Computed edits to a minibinder against an IPExxxVDY family protein

The target was an IPExxxVDY family protein from Bacteroidota.

Target sequence: MPRTAHVLKEKTPGELHLIAIASHEADYRISWLVNSSLKIQLRKVSDHLVSVDAGAEEKSGFPCFHYSDQDALLEYYLVGNHSVKGYLLPKFKNIDYFLHIVGETHADFLKNIVSRLKTAPGIITAFEVVLTEPRLIQLFQFM

Starting binder sequence: NRRRESEEDEERLQQLLDILMDYKKQFRESGDPEERKELYKKMEAVEQEIPELLQKMMREEEEQQ

Modelled complex:
């Protein structure tokens, strides 16, 4: 399988900007809502496998959706915060999904994404969150 | 106290999300321009509180690691 330059292995101190999404609708399909709001085509892909506990041998799988915007050179990953084994970020049980957009983005771009998601019927709200701890940033490495 | 503060933050976040969901439902169902204007102000106030709480909770998670 081909690898993209965006997933290359060099560990870099820094920040990761995510969009946290809260949705409380029981019969709601989050990927459909996000697709409608952002005019993209997220598709379900293999679960995002991570070790949520340091030193754990068994990885936890989280629902994951992906869309590649070849024109803008952006990769969209929508990952569920819940799995059968627990939470990706356990302190944030009220957050259902995180949206990570890989590629060159600007603050106005992410602000626009958040604004569009906030107005979607069935999304309670969405917010940008910033991770600075490398261990937490690594949870969102999509390969 | 940090453990209780963390549990209180999680409960507050849930309360704010429930309030916001209810305001958005009322807003969608309202046809009265003055009611919609007041609901929009209430929604905005809650929307301002949520990101501050989330970022606080995220920093606490990072400090515990």
């Amino acid at each position: 399988m081909p690898r993209t330059a965006h997933v290359l292995k060099e560990k870099t101190p820094g920040e990761l900007h995510l969009i946290a999404i809260a949705s409380h609708e029981a019969d709601y399909r989050i990927s459909w809502l996000v697709n409608s709001s952002l005019k993209i085509q997220l598709r379900k892909v293999s679960d995002h496998l991570v070790s949520v506990d340091a030193g754990a041998e068994e990885k936890s799988g989280f629902p994951c959706f992906h869309y590649s915007d070849q024109d803008a050179l952006l990769e969209y990953y929508l990952v569920g915060n819940h799995s059968v084994k627990g939470y990706l970020l356990p302190k944030f049980k009220n957050i259902d999904y995180f949206l990570h957009i890989v590629g060159e983005t600007h603050a106005d771009f992410l602000k626009n994404i958040v604004s569009r998601l906030k107005t979607a019927p069935g999304i309670i709200t969405a917010f940008e969150v910033v991770l600075t701890e490398p261990r937490l940033i690594q949870l969102f490495q999509f390969m | 106290n940090r453990r209780r503060e963390s549990e209180e933050d999680e409960e507050r976040l849930q309360q704010l999300l429930d309030i916001l969901m209810d305001y958005k439902k009322q807003f969608r169902e309202s046809g009265d321009p003055e009611e919609r204007k007041e609901l929009y102000k209430k929604m905005e106030a809650v929307e301002q509180e949520i990101p501050e709480l989330l970022q606080k909770m995220m920093r606490e998670e990072e400090e515990q690691q």

All structures and binding effects here are model predictions, and experiments might show something different.

The first round changed three residues in the binder's second helix: Leu54 to Lys, Glu60 to Asp and Glu61 to Tyr. Leu54 had packed against target Phe92 and Phe127, while Glu60 formed a salt bridge with target Lys91 and Glu61 lay against it. The variant underperformed the starting design in silico. Lys54 kept the aromatic contacts and hydrogen-bonded to the target backbone at Glu128, Tyr61 extended to target Leu89 and Leu136, and Asp60 lost the salt bridge. Placing a charge among hydrophobic residues may have been costly, though the edits were not separated.

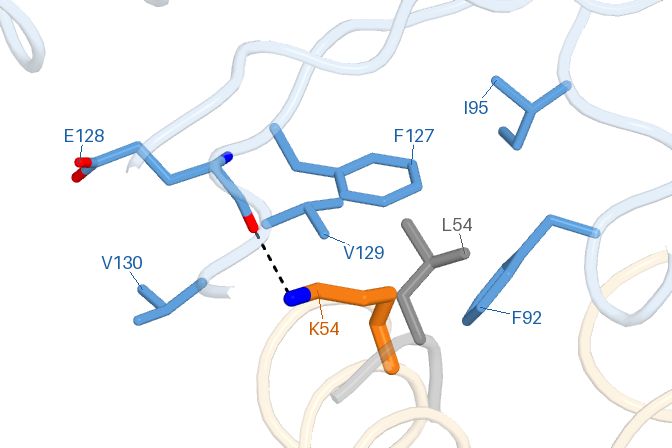
Leu54 to Lys near target Phe92, Phe127 and Glu128, with the old side chain gray, the new one orange and target residues blue. In every panel, a dashed line is a polar contact in that particular model; a bond that most other predictions lack is treated as absent in the text.

Round 2 changed binder Met58 to Val, where methionine had rested on target Phe92, Val129 and Leu131. By the model, this variant was more likely to bind, and it became the working design. Valine kept the same partners, and the backbone of binder Glu61 gained a hydrogen bond to target Arg135. A compact, less flexible side chain probably fitted this hydrophobic patch more easily.

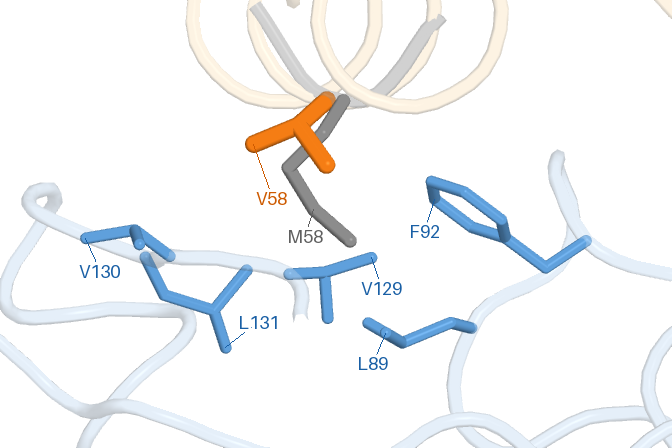
Met58 to Val beside target Phe92, Val129 and Leu131.

Round 3 combined Ser6 to Asp, Glu10 to Gln, Arg28 to Met and Glu47 to Asn. Ser6 had hydrogen-bonded to target Lys91, Glu10 had paired with target Lys93, and Arg28 had no stable partner. Glu47, in the second helix, had a salt bridge to target Lys118 and a hydrogen bond to target Thr125. The combination outperformed the working design in silico, and all four edits were kept. Asp6 formed a salt bridge with Lys91, Gln10 bonded to that residue's backbone, and Met28 grazed target Thr119. Asn47 retained the Thr125 bond. Better engagement of Lys91 may have outweighed the lost salt bridges, but no edit could be credited individually.

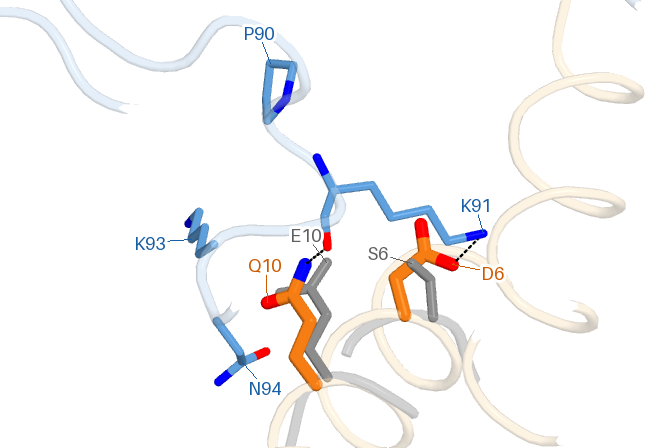
Glu10 to Gln and Ser6 to Asp near target Lys91, Lys93 and Asn94.

Round 4 altered the second helix with Ile50 to Thr, Met57 to Phe, Glu61 to Tyr and Glu62 to Phe. Ile50 had touched target Phe127, and Met57 target Lys91 and Phe92. Glu61 had a salt bridge to target Arg135, and Glu62 hydrogen-bonded to the target loop at Thr132 and Glu133. The model judged the result far less likely to bind. Thr50 stayed on Phe127, but Phe57 lost Phe92, and the aromatic rings at 61 and 62 made none of the glutamates' polar bonds. Those losses plausibly contributed.

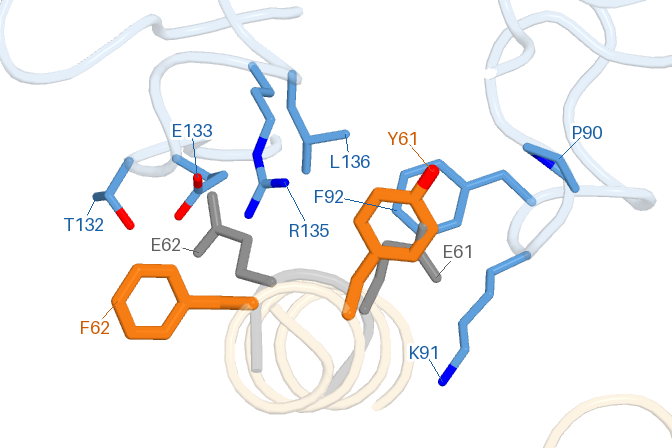
Glu62 to Phe and Glu61 to Tyr near target Lys91, Thr132, Glu133 and Arg135.

In round 5, Leu20 to Phe replaced a first-helix residue that lay on target Ile124 and Thr125. This edit underperformed in silico. Phenylalanine touched the same residues, so the contacts did not explain the decline, although a rigid ring may fit this strand less well than a flexible chain.

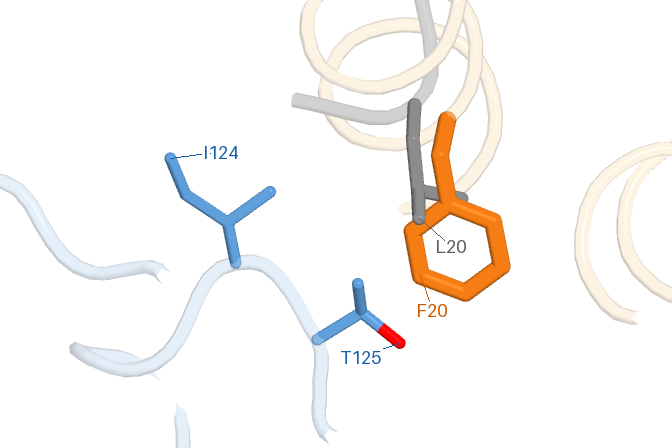
Leu20 to Phe against target Ile124 and Thr125.

Round 6 introduced Met21 to Tyr, Leu54 to Ala and Glu63 to Ala. Met21 had packed on target His24 and Ile124, Leu54 on target Phe92, Phe127 and Val129, and Glu63 had no lasting contact. The variant was more likely to bind, by the model, and became the working design. Tyr21 kept methionine's partners, Ala54 touched only Phe127, and Ala63 stayed clear of the target. Binder Val58 regained a contact with target Val129, and Glu61 bonded to the backbone of target Lys91. Less bulk at 54 may have let the helix settle, and alanine favors helices, but the individual contributions were unresolved.

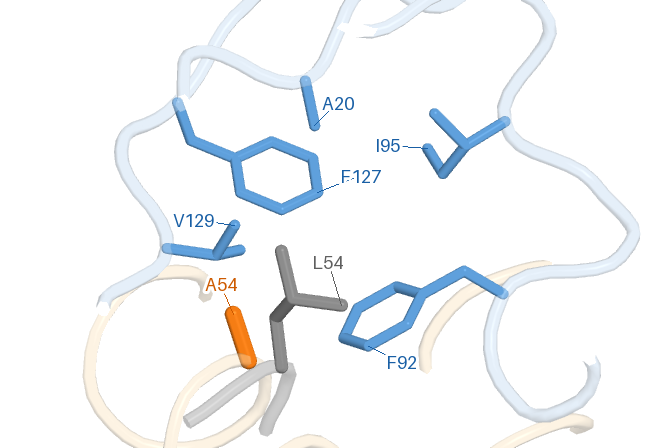
Leu54 to Ala among target Phe92, Phe127 and Val129.

Round 7 tested Leu20 to Ile, Glu44 to Tyr and Glu61 to Ser. Leu20 had touched target Thr125, and Glu44 had paired with target Lys118. Glu61 had packed on target Leu89, Lys91 and Leu136, with hydrogen bonds to Lys91 and Arg135. Performance in silico was about level, and the edits were not adopted. Ile20 added target Ile124, Tyr44 made no steady contact, and Ser61 only leaned on Lys91. Neither glutamate appeared essential, unless the isoleucine compensated.

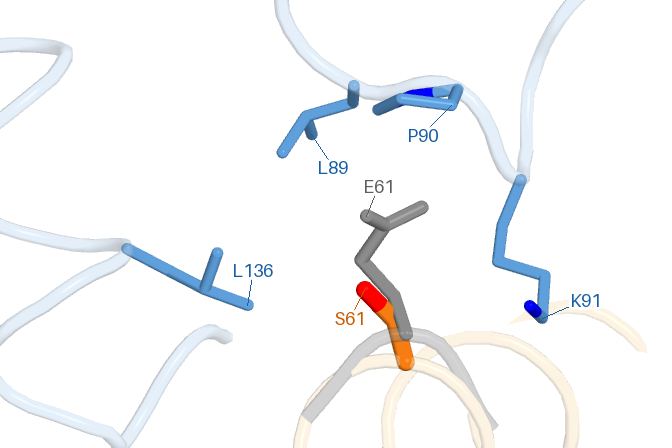
Glu61 to Ser near target Leu89, Lys91 and Leu136.

Round 8 brought Lys24 to Val, Glu61 to Leu and Gln64 to His. Lys24, in the first helix, had hydrogen-bonded to the target backbone at Lys118, Ala120 and Ile123. Glu61 and Gln64, the latter in the binder's tail, had both engaged target Lys91 and Arg135. By the model, the variant was less likely to bind. Val24 and His64 lost steady contact, while Leu61 packed on Lys91 and target Leu136 without hydrogen bonds. Since serine had been tolerated at 61, the loss of the lysine's backbone bonds was a likelier cause.

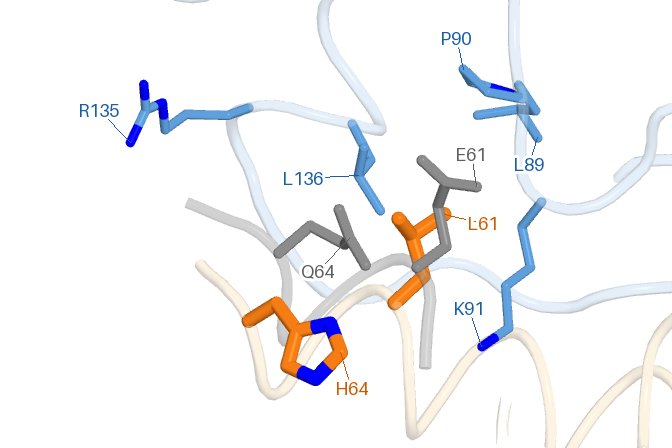
Glu61 to Leu and Gln64 to His near target Lys91, Arg135 and Leu136.

The edits in round 9 were Gln10 to Asn, Leu13 to Lys, Ala54 to Ser and Glu60 to Leu. Gln10 and Glu60 had only brushed the target loop around Lys91, Leu13 had packed on target Asn94, and Ala54 on target Phe127. This set underperformed by a wide margin in silico. The new residues kept much the same partners, and Ser54 added target Phe92, but binder Met57 lost Phe92 and Val58 lost target Val129. A hydroxyl in the hydrophobic patch, or a positive charge near the lysine-bearing loop, may have disturbed the fit.

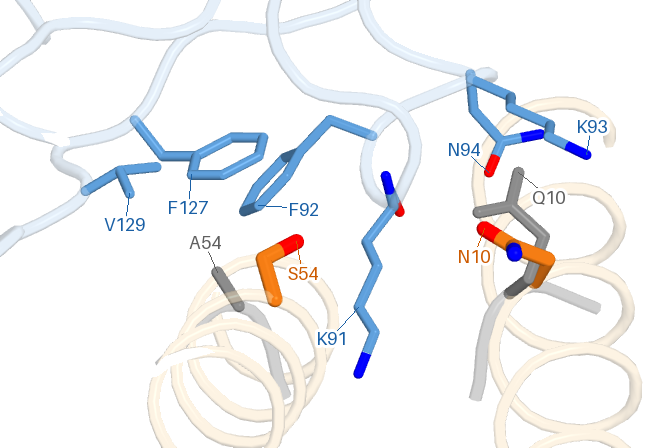
Gln10 to Asn and Ala54 to Ser near target Lys91, Phe92, Asn94 and Phe127.

Round 10 made the single edit Lys24 to Tyr, at the binder residue that bonded to the backbone of target Lys118, Ala120 and Ile123. The model rated it less likely to bind. Tyrosine merely skimmed target Pro121 and Gly122, and binder Met28 lost its contact with Pro121. The backbone carbonyls where this target helix ends probably favor a long, positively charged hydrogen-bond donor, consistent with round 8.

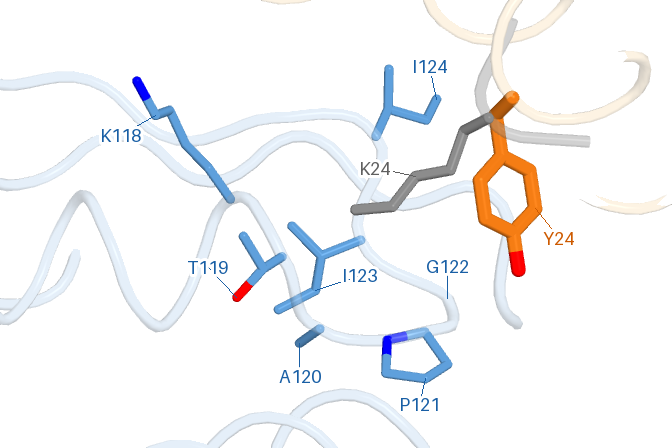
Lys24 to Tyr beside the target segment from Lys118 to Ile124.

Round 11 comprised Asp6 to Pro, Tyr21 to Ser and Glu61 to Met. Asp6 had formed a salt bridge with target Lys91, Tyr21 had covered target His24 and Ile124, and Glu61 had lain across target Leu89, Lys91 and Leu136. The variant was about as likely to bind, by the model, so the working design stood. Pro6 scarcely reached Lys91, Ser21 kept only Ile124, and Met61 added target Phe92. Either these positions were permissive or the extra packing offset the losses.

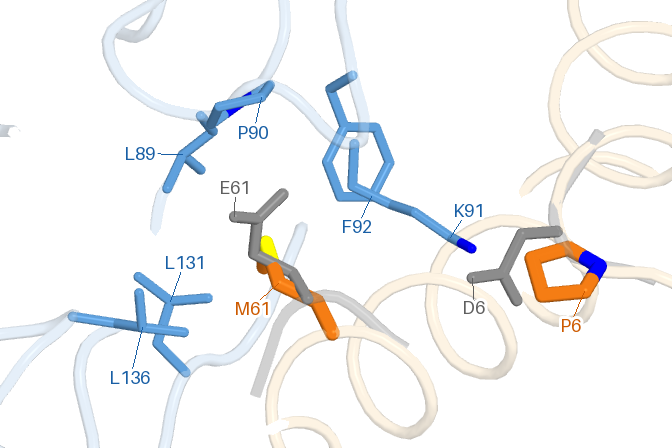
Glu61 to Met and Asp6 to Pro near target Leu89, Lys91, Phe92 and Leu136.

Round 12 combined Leu20 to Met, Lys24 to Arg and Glu60 to Leu. Leu20 had rested on target Thr125, Lys24 had bonded to the backbone around target Ala120, and Glu60 had grazed target Lys91. The variant roughly matched the working design in silico and was not kept. Met20 shifted to target Ile124, Leu60 stayed peripheral, and Arg24 preserved the backbone bonds while adding others to target Thr119 and Ile124. Arginine seemed able to fill the lysine's role, with no evident advantage.

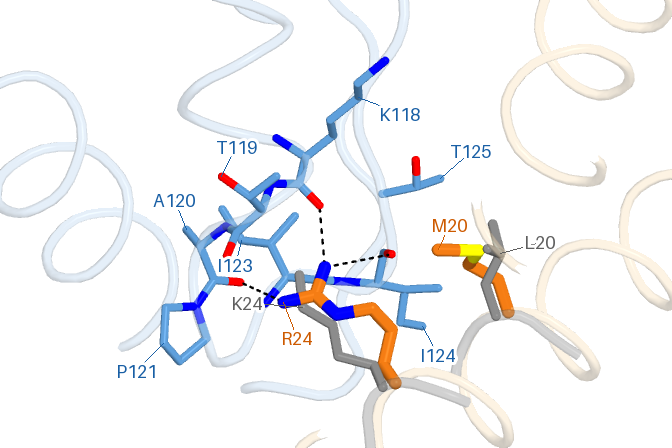
Lys24 to Arg and Leu20 to Met along the target segment from Lys118 to Thr125.

Round 13 changed Gln10 to Leu, Leu20 to Phe and Lys24 to Arg, all in the first helix. These residues had respectively brushed the target's Lys91 loop, packed on target Thr125 and bonded to the backbone around target Ala120. Binding was much less likely, by the model. Leu10 packed on target Lys93 and Asn94, Phe20 stayed on Thr125, and Arg24 kept the backbone bonds, while binder Leu17 lost Asn94. Phe20, unfavorable alone in round 5, probably contributed, though the contacts did not account for so large a drop.

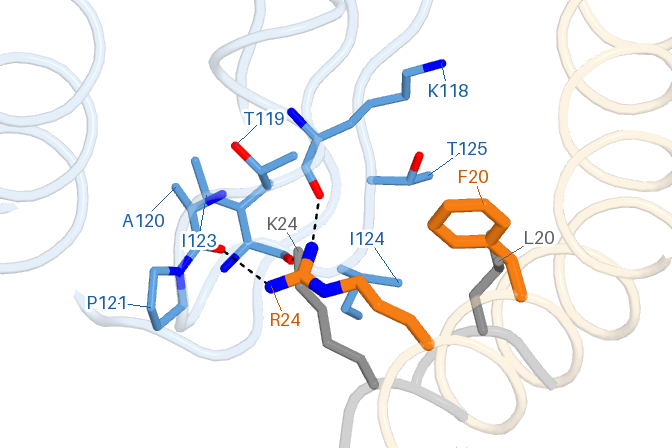
Lys24 to Arg and Leu20 to Phe near target Lys118, Ala120, Ile123 and Thr125.

In round 14, the edits were Leu13 to Arg, Glu60 to Asp and Glu62 to Ala. Leu13 had packed on target Asn94, Glu60 had lightly touched target Lys91, and Glu62 had hydrogen-bonded to target Thr132 and Glu133. The design underperformed severely in silico. Arg13 bonded to Asn94 and the Lys91 backbone, but Asp60 and Ala62 made no stable contact. As in round 4, removing Glu62 may have released the end of the second helix, and a positive charge at 13 was again a possible liability.

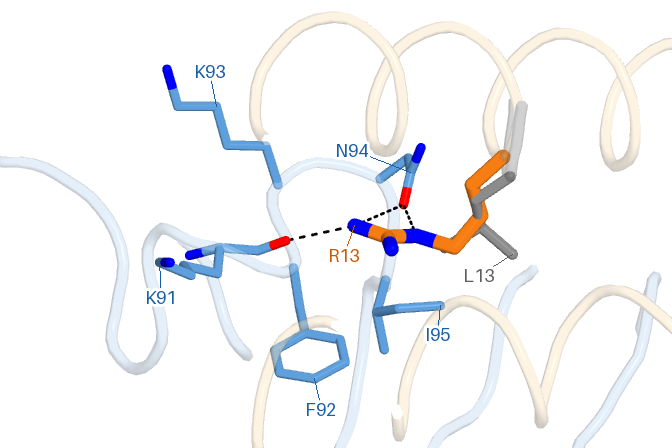
Leu13 to Arg beside target Lys91, Phe92 and Asn94.

Round 15 tested Leu17 to Arg, Leu20 to Gly and Ala54 to Arg. Leu17 had packed on target Ala22 and Asn94, Leu20 on target Thr125, and Ala54 on target Phe127. The model found this variant far less likely to bind. The binder adopted a different pose, with Arg17 and Gly20 off the target and Arg54 bonded to target Ser23 and Asp96. Replacing central nonpolar residues with charges and a helix-weakening glycine probably undid the original fit.

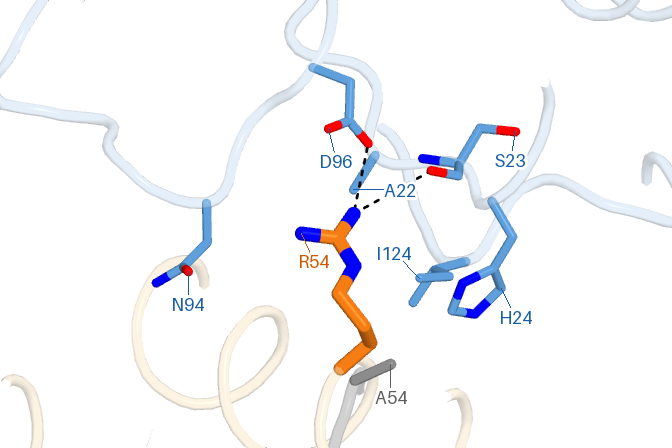
Ala54 to Arg near target Ser23 and Asp96, with the old binder laid onto the new pose.

Round 16 introduced Asn47 to Tyr, Val58 to Ile and Glu61 to Tyr. Asn47 had hydrogen-bonded to target Thr125, Val58 had sat on target Phe92, Val129 and Leu131, and Glu61 had engaged the target's Lys91 loop and Leu136. In silico there was little difference, and the working design was retained. Tyr47 bonded to the backbone of target Lys118, Ile58 kept Phe92 and Leu131, and Tyr61 packed on target Pro90, Lys91 and Leu136. This suggested that Tyr61 had not been the main problem in rounds 1 and 4.

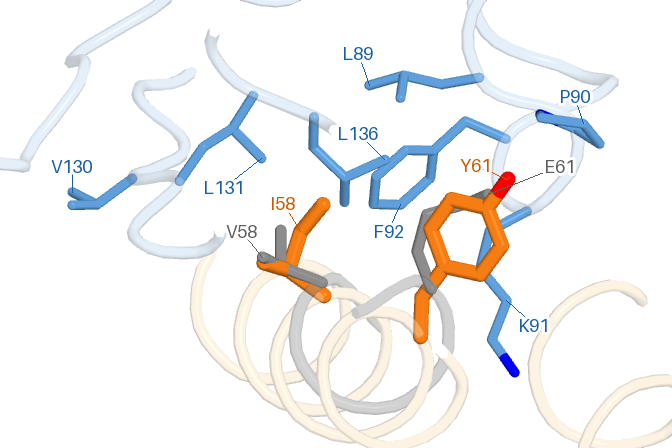
Glu61 to Tyr and Val58 to Ile near target Pro90, Lys91, Phe92 and Leu131.

Round 17 combined Leu17 to Phe, Gln55 to Val, Glu62 to Arg and Gln64 to Ser. Leu17 had touched target Ala22 and Asn94, and the other three had hydrogen-bonded to target Val130, the Thr132 loop and Arg135, respectively. The variant was less likely to bind, by the model. Phe17 spread onto target Ile95, Thr125 and Phe127, but Val55 and Ser64 lost contact, and Arg62 kept only a bond to Thr132. The added packing apparently did not make up for the lost hydrogen bonds.

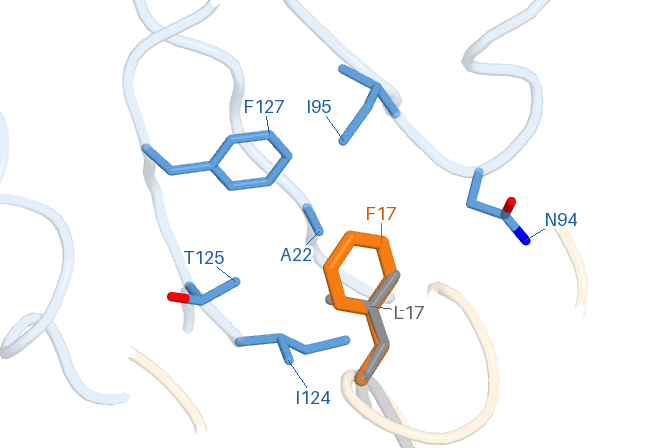
Leu17 to Phe among target Ala22, Asn94, Ile95, Thr125 and Phe127.

Round 18 isolated Glu61 to Met, where glutamate had packed on target Leu89, Lys91 and Leu136 and hydrogen-bonded to Lys91 and Arg135. The variant performed about equally in silico and was not adopted. Methionine kept the packing without the hydrogen bonds, and binder Glu60 formed a salt bridge with Lys91. The charge at 61 thus appeared dispensable.

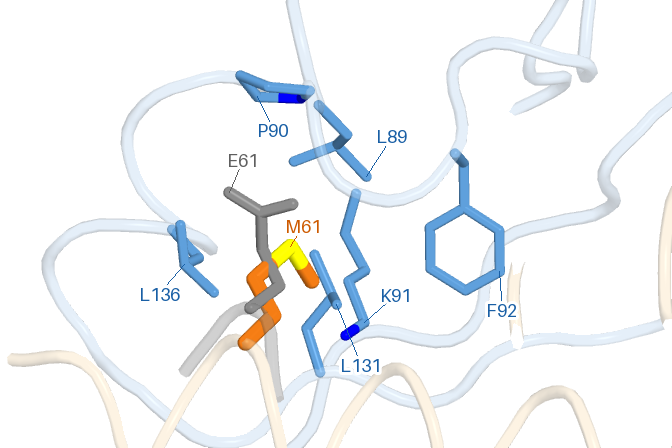
Glu61 to Met against target Leu89, Lys91 and Leu136.

The best design overall was that of round 6, which carried Ser6 to Asp, Glu10 to Gln, Met21 to Tyr, Arg28 to Met, Glu47 to Asn, Leu54 to Ala, Met58 to Val and Glu63 to Ala. It far outperformed the starting design in silico, and its interface was predicted with confidence.

Final binder sequence: NRRREDEEDQERLQQLLDILYDYKKQFMESGDPEERKELYKKMEAVNQEIPELAQKMVREEEAQQ

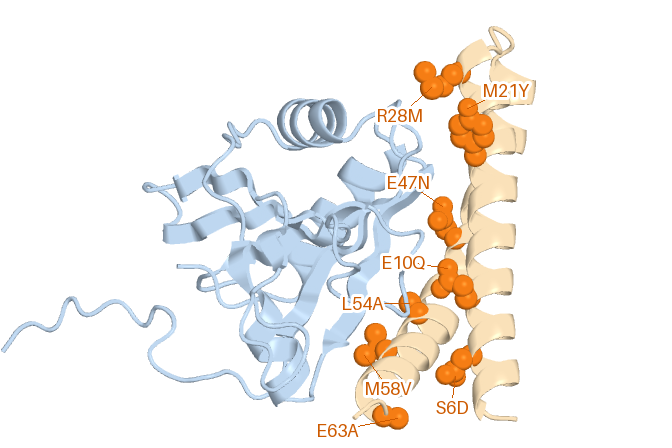
The final complex, with the target pale blue, the binder pale orange and the side chains that differ from the start as orange spheres.

The predictions favored a nonpolar center flanked by hydrogen bonds to the target backbone. On the second helix, Ile50, Ala54, Met57 and Val58 covered target Phe92, Phe127, Val129 and Leu131, with compact side chains favored at 54 and 58. On the first, Leu13, Leu17 and an aliphatic residue at 20 suited the surface around target Ala22, Asn94 and Thr125. One flank called for lysine, or possibly arginine, at binder position 24, facing the backbone from target Lys118 to Ile123. The other favored Glu62 against target Thr132 and Glu133, although this residue was never edited alone. Binder positions 6, 21, 44, 47 and 61 appeared more tolerant. The predictions argued against phenylalanine at 20 and tyrosine at 24 and, on the evidence of combined edits only, against removing Glu62 or placing positive charges at 13, 17 or 54.